Researcher: A tyrosine sits on a strand of this target, in a stretch rich in arginines. The protein is UPF0102 protein A2477_01550 from Candidatus Falkowbacteria, possibly just one domain of it, and the binder is a 92-residue miniprotein.

The target sequence: MSSDGTKNKVIGAYGEQLACDYLERRGYEIIRRNYKASYKELDIVARREDMLIFVEVKTRTSNWYGGGEEAVTYQKQQAMKKAIGSFLYRERVWHRDVRADVITILVSKANKTARIRHYENIL

The starting binder: MREIRKVDQVEHDGKIYDIYVTESTDKKGEKRLRVEVRLSDKPDEPVLDKELDLGSYLLTPGASVKVNDLNPPAGRARVTIIRPKSATIPLD

This is the structural model for those sequences.
């Protein structure tokens, strides 16, 4: 019976995979994962019809509210916009519109479930 | 100033939450927007209470609240509320 370290790695990697699976079931095509752009990594780049969607994934193991990570300042949003611009310039994927989304995943060890919340057009 | 304004009501995990905004002024006279989230059936204490600057957003139970303007023209909303799409998935 295994190490907790192996289980934690699987859960950590599983969060991003759950987000991709969620998006694919809803008609999104995954174009890139973990794309390195400037100083920031784009977690998921997806497409739906003529729209490119840039998705940041936040995975948690406990409820969190009122903390600094639940509030996103204007300056933090500018770093995301710069990374998106870099992708668009370099990869030249055809699109009509661009959207930025956040997916939060709350892992409940008690229930052995993950709760996915998808916030569209957060920028 | 203590004008609390309910801007939305959201359901999350079988509970109903009310989202309130309040204009506040700090010691220097700078305006801020205070966002409070309260359970509809237990409204005496907020479950979430945060002051936000212009352009910030806050993830709350069942919603995201973005501050659009601290002094909006008449007829424009001070905040944008985004309700997430949700799914629950079994682990392994």

How do they meet?

Modeller: Every structure and outcome here is computed, not measured. That tyrosine is the target's Tyr119, contacted by binder Leu59, Ser64 and Pro84. The binder's last strand pairs with the target strand carrying Arg115 and Arg117, while another pairs with target Glu70 and Val72. Each design edits the reference, meaning the best binder so far.

Researcher: Take L48Y, P84E and S86G. Binder Pro84 rests against target Arg117 and Tyr119, while Leu48 and Ser86 hardly reach the target. Would these edits make predicted binding worse or better?

Modeller: Worse. Glu84 forms a salt bridge with target Arg115 and Tyr48 meets target Glu69, but binder Ile82 loses target Ile122. Removing a proline and adding a glycine may loosen the pairing strand, though no edit is isolated.

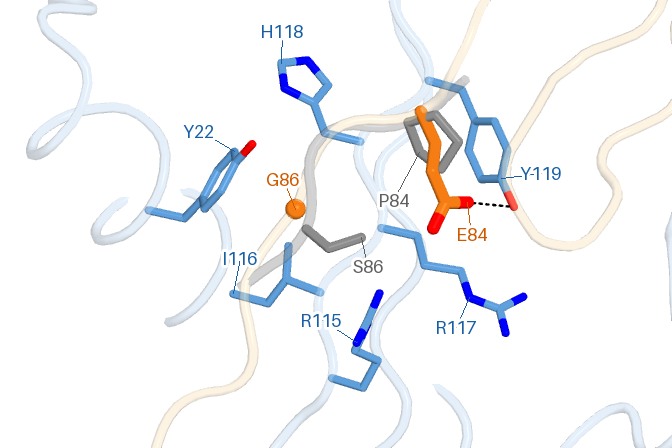
P84E and S86G near target Arg115, Arg117 and Tyr119, with old side chains grey, new ones orange and target residues blue. These views use one predicted model apiece and draw its polar contacts as dashes; only those that persist from model to model count as bonds in the text.

Researcher: Next are G55L, K66W and I89H. Binder Gly55 has a backbone hydrogen bond to target Gln77, Lys66 grazes target Ile122, and Ile89 lies against target Leu18. Would they disrupt binding?

Modeller: Yes, predicted binding is severely disrupted, and the binder has no reliable placement. Leucine may not fit where glycine does, or histidine may suit the hydrophobic patch poorly, but the cause is unresolved.

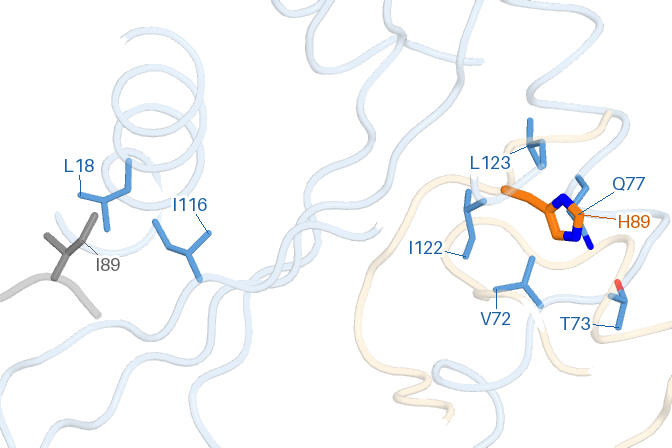
I89H, overlaid on the earlier design's pose, with target Leu18 and Ile116.

Researcher: Binder Ala87 touches target Tyr22 and pairs its backbone with target Ile116. How does A87E fare against the reference?

Modeller: About equally, in the prediction. Glu87 keeps both contacts and adds salt bridges to target Arg25 and Arg26. Exposed charges give up hydration to pair, which may cancel the gain. The starting design remains the reference.

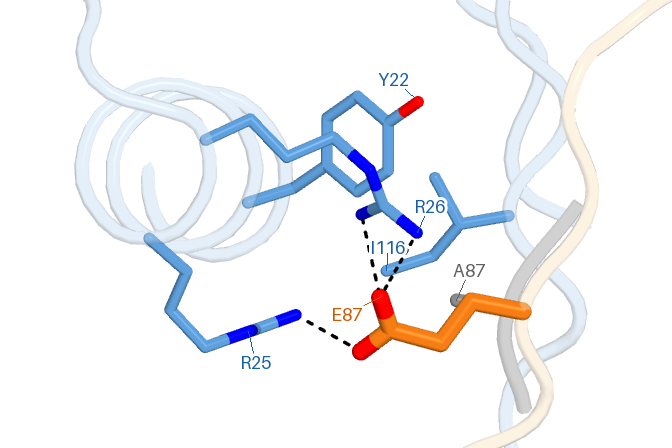
A87E beside target Tyr22, Arg25 and Arg26.

Researcher: Binder His12 leans on target Arg117. Does H12D favour or disfavour binding?

Modeller: It favours predicted binding. Asp12 makes a salt bridge with that arginine, and a full negative charge probably complements it better than a mostly neutral histidine. H12D is carried forward.

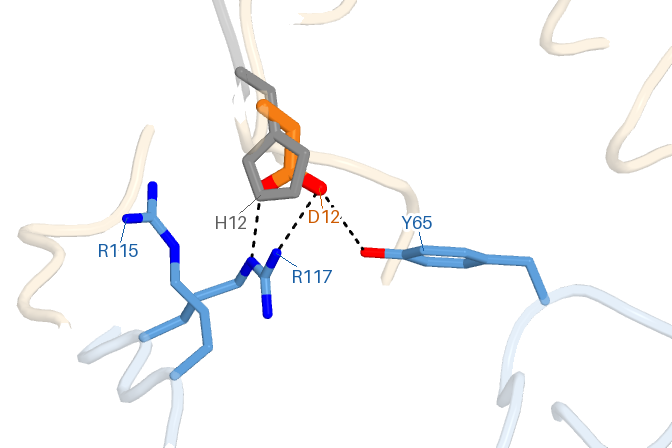
H12D near target Arg115 and Arg117.

Researcher: Now D12H, L59R and K85N. Binder Asp12 holds that bridge, Leu59 sits against target Lys58 and Tyr119, and Lys85 forms a salt bridge with target Glu120. Does this design retain less affinity?

Modeller: Yes, far less is predicted. His12 returns to simple contact, Asn85 offers Glu120 only a hydrogen bond, and Arg59 trades its packing for a bridge to target Glu70. Undoing H12D probably explains part of the drop.

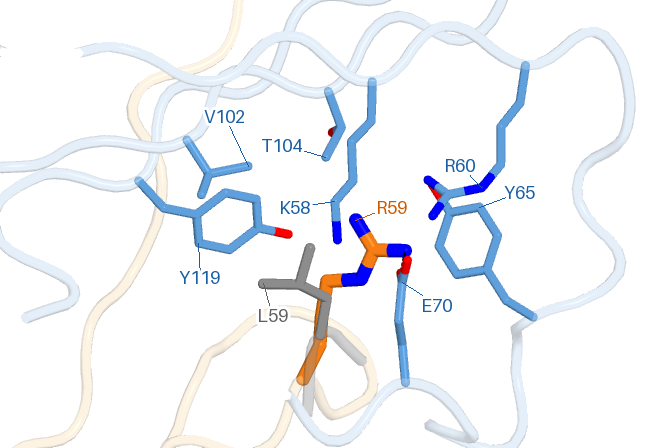
L59R among target Lys58, Glu70 and Tyr119.

Researcher: Consider A87E on the Asp12 reference, where binder Ala87 just pairs with the backbone of target Ile116. Would binding be worse or better?

Modeller: Neither, by the prediction. Glu87 again bridges to target Arg25 and Arg26, and it nestles against Tyr22 and Ile116. The extra contacts apparently bring little net benefit, so the reference stands.

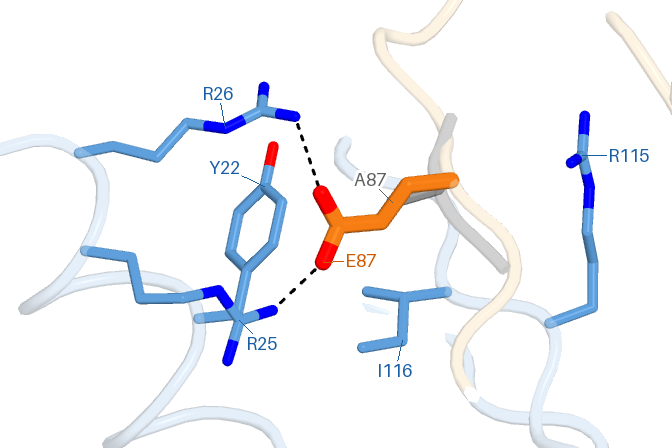
A87E with target Tyr22, Arg25, Arg26 and Ile116.

Researcher: Then S56N, L59E and A87L. Binder Ser56 skims target Tyr74 and Gln77, Leu59 contacts target Lys58 and Tyr119, and Ala87 pairs with target Ile116. Would these disrupt binding?

Modeller: Yes, binding is predicted to weaken. Glu59 bridges to target Arg60 and hydrogen-bonds to Tyr119, but loses leucine's packing. Asn56 and Leu87 add little. The lost hydrophobic contact is a plausible cause, though these edits come together.

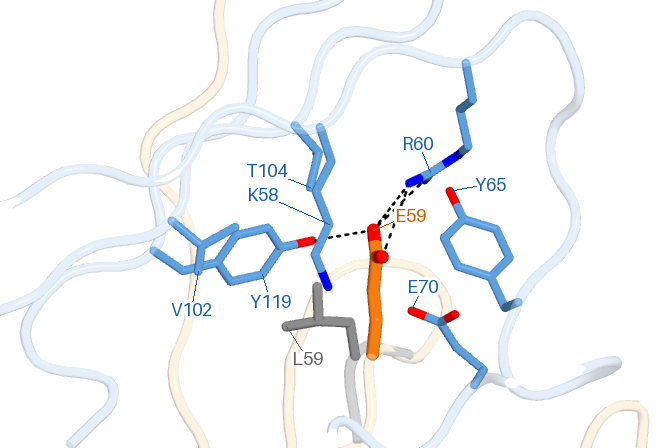
L59E near target Lys58, Arg60, Tyr65 and Tyr119.

Researcher: What about G55L, S86D and P90D? Binder Gly55 bonds to target Gln77, while Ser86 and Pro90 only brush the target's pairing strand. How does this design compare?

Modeller: It fares far worse, with no dependable predicted arrangement. Both designs containing G55L behave this way, which casts suspicion on bulk there. However, aspartates are poor strand formers and could also contribute.

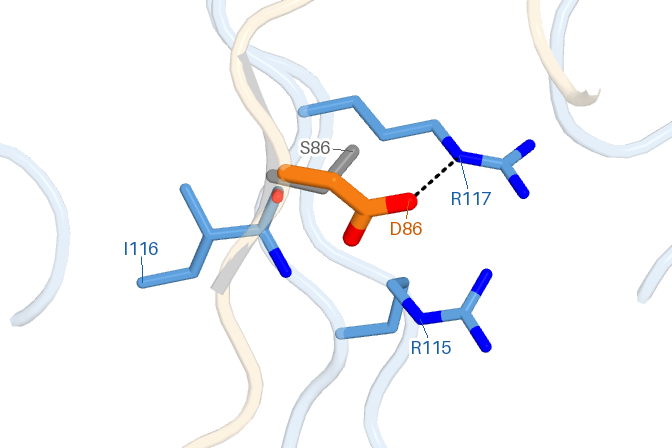
S86D beside target Arg115, Ile116 and Arg117.

Researcher: Take L52M, A63E and A87L. Binder Leu52 is marginally in touch with target Ala71, as is Ala63 with target Tyr119, and Ala87 pairs with target Ile116. Do they favour or disfavour binding?

Modeller: They strongly disfavour it in the model. Leu87 gains target Tyr22, Met52 has no consistent contact, and Glu63 stays peripheral. Elsewhere, binder Asp12 loses its bridge to target Arg117, and binder Leu59 loses target Lys58. That suggests a shifted fit, but the contacts don't identify which edit is responsible.

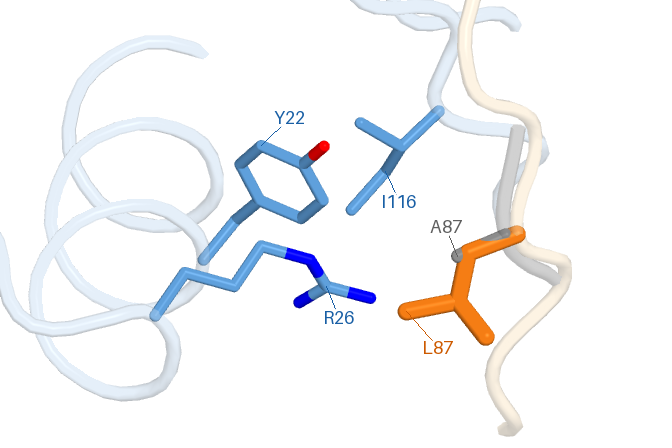
A87L beside target Tyr22, Arg26 and Ile116.

Researcher: Binder Ser86 makes only glancing contact with target Arg115, Ile116 and Arg117. Does S86A retain less affinity?

Modeller: No, predicted affinity is about the same. Alanine touches them just as lightly, so the hydroxyl seems dispensable. The reference is unchanged.

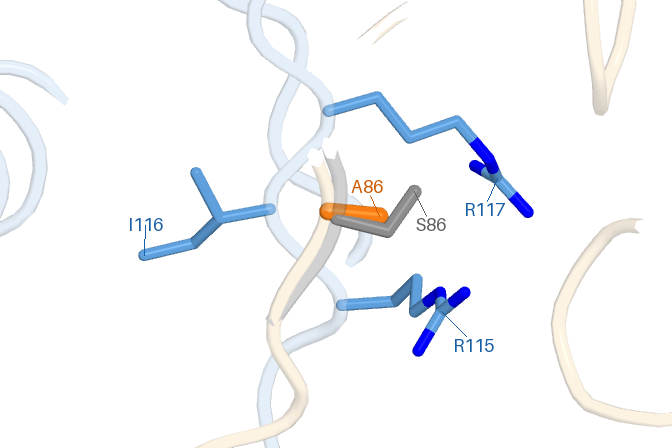
S86A alongside target Arg115, Ile116 and Arg117.

Researcher: Binder Ser56 lies at the fringe of target Val72, Thr73, Tyr74 and Gln77. Would S56A make binding worse or better?

Modeller: Neither, as modelled. Ala56 stays on that fringe, where the serine apparently contributes little. The edit is not kept.

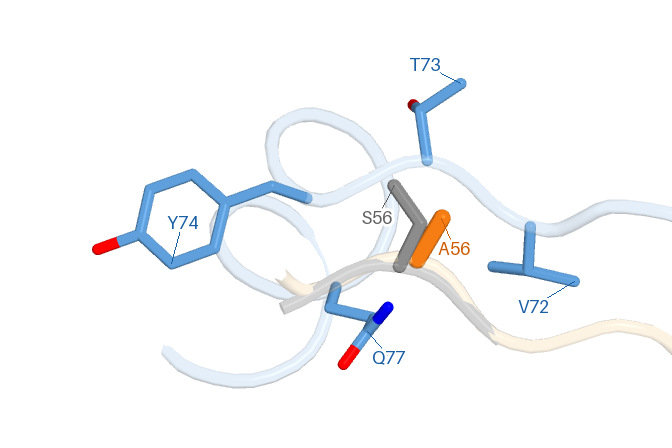
S56A near target Val72, Thr73, Tyr74 and Gln77.

Researcher: Now S64A, S86A and A87E together. Binder Ser64 contacts target Tyr119, Ser86 grazes target Arg117, and Ala87 pairs with target Ile116. Would they disrupt binding?

Modeller: No, they enhance predicted binding, and this becomes the reference. Ala64 keeps Tyr119, Ala86 settles against Arg117, and Glu87 bridges to target Arg25 and Arg26. Since S86A and A87E are each neutral alone, the gain could come from a less polar neighbour for Tyr119 or from small effects adding up. S64A is never tested by itself.

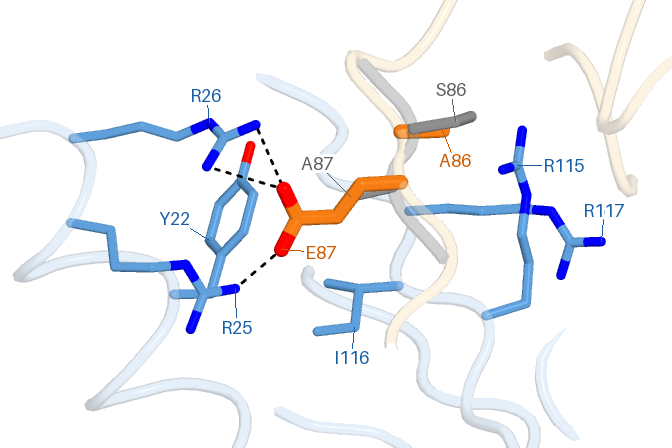
A87E and S86A with target Tyr22, Arg25, Arg26 and Arg117.

Researcher: Binder Leu59 lies against target Lys58 and Tyr119 and pairs its backbone with target Glu70. How does L59R alone fare?

Modeller: It is predicted to fare worse. Arg59 keeps the backbone bond and Tyr119, reaches target Thr104 and bridges to Glu70, but loses Lys58. All the designs with a charge here, of either sign, fall behind, suggesting that this partly enclosed spot prefers a hydrophobic side chain.

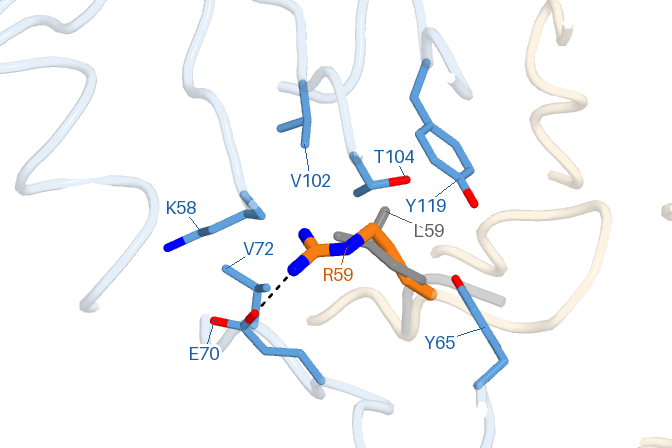
L59R among target Lys58, Glu70, Thr104 and Tyr119.

Researcher: Next, D13Y, L48H and I89N. Binder Asp13 bridges to target Arg115, Leu48 has no lasting contact, and Ile89 sits against target Ala114 and Ile116. Do these favour or disfavour binding?

Modeller: They disfavour predicted binding. Tyr13 gives up the bridge, Asn89 keeps only its backbone bond, and His48 remains out of contact. Losing either the charge pair or the hydrophobic packing could account for it.

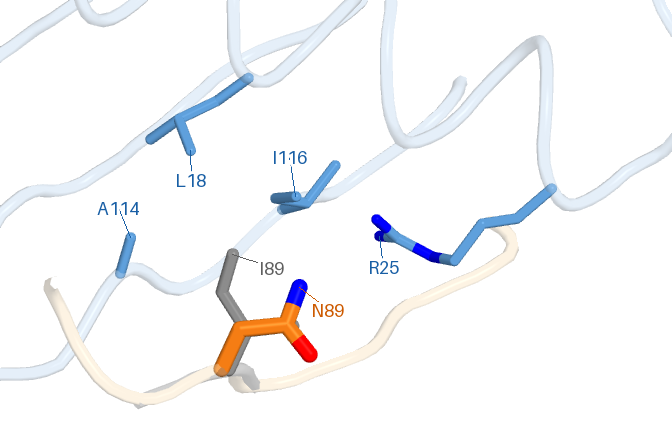
I89N near target Leu18, Ala114 and Ile116.

Researcher: Consider D44E, T60W and A74D. Binder Thr60 has a backbone hydrogen bond to target Tyr119, while Asp44 and Ala74 sit in loops without stable target contact. Does this design retain less affinity?

Modeller: No, it is predicted to hold more, and it becomes the reference. Trp60 keeps the bond and lies against target Glu69. Binder Lys50 also reaches Glu69, and binder Asp13 gains a bridge to target Arg117, although Asp12 loses one to target Arg115. Glu44 and Asp74 still make no steady contact. The broad tryptophan ring is a plausible contributor, but the added negative charge could help too.

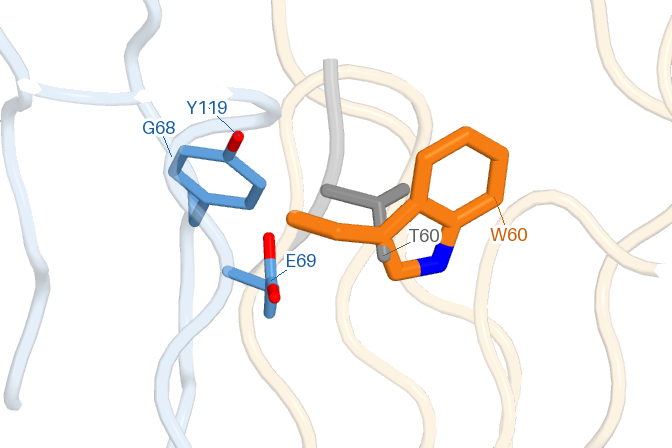
T60W beside target Gly68, Glu69 and Tyr119.

Researcher: Binder Ser56 only skirts target Thr73 and Tyr74. Would S56W make binding worse or better?

Modeller: Worse, according to the prediction. Trp56 does pack against both, but binder Asp13 loses its bridges to target Arg115 and Arg117. Given that alanine is tolerated here, the large ring may shift the binder at the expense of more useful contacts.

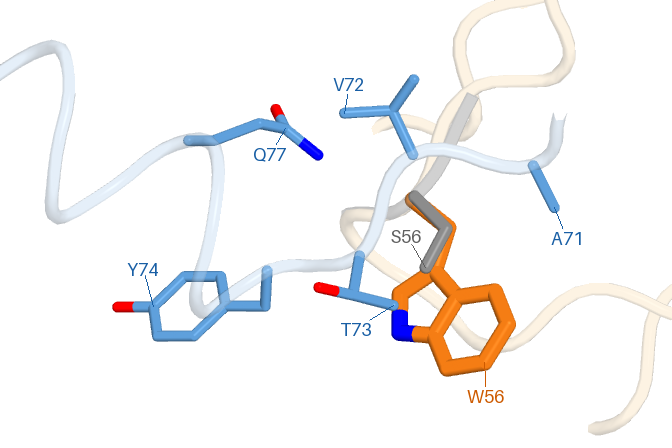
S56W against target Thr73 and Tyr74.

Researcher: Which design is best overall?

Modeller: The one combining H12D, D44E, T60W, S64A, A74D, S86A and A87E. It is predicted to bind far better than the start, with a confidently modelled interface.

Its sequence: MREIRKVDQVEDDGKIYDIYVTESTDKKGEKRLRVEVRLSDKPEEPVLDKELDLGSYLLWPGAAVKVNDLNPPDGRARVTIIRPKAETIPLD

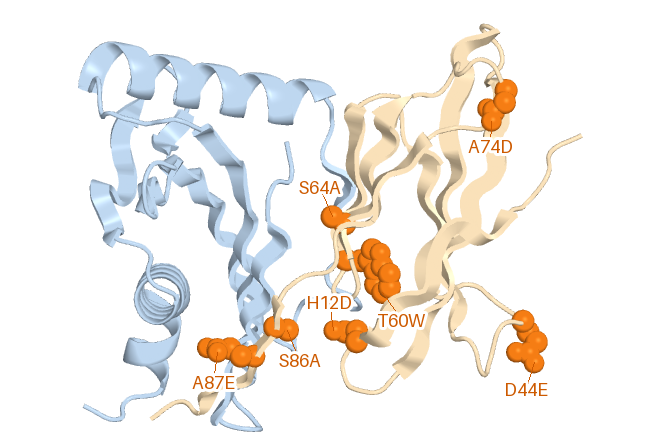
The final complex, with the target pale blue, the binder pale orange and side chains that differ from the start shown as orange spheres.

Researcher: What does this target want from a binder?

Modeller: The predictions favour backbone pairing along two stretches: binder positions 85, 87, 89 and 91 with the target strand from Lys112 to His118, and binder Tyr57 and Leu59 with target Val72 and Glu70. They favour hydrophobic side chains around target Tyr119, notably binder Leu59, Ile82 and Pro84, with binder Ile89 and Leu91 covering the patch near target Ala114.

Acidic residues at binder positions 12 and 13 suit target Arg115 and Arg117, with Asp12 the clearest single gain, and binder Lys85 complements target Glu120. Trp60, Ala64, Ala86 and Glu87 belong to the best binder but improve predictions only within combinations.

The predictions argue against charge at binder position 59, a bulky ring at 56 and, less certainly, replacing Gly55 or putting a polar residue at 89. They favour a new salt bridge or contact only when the existing fit survives it.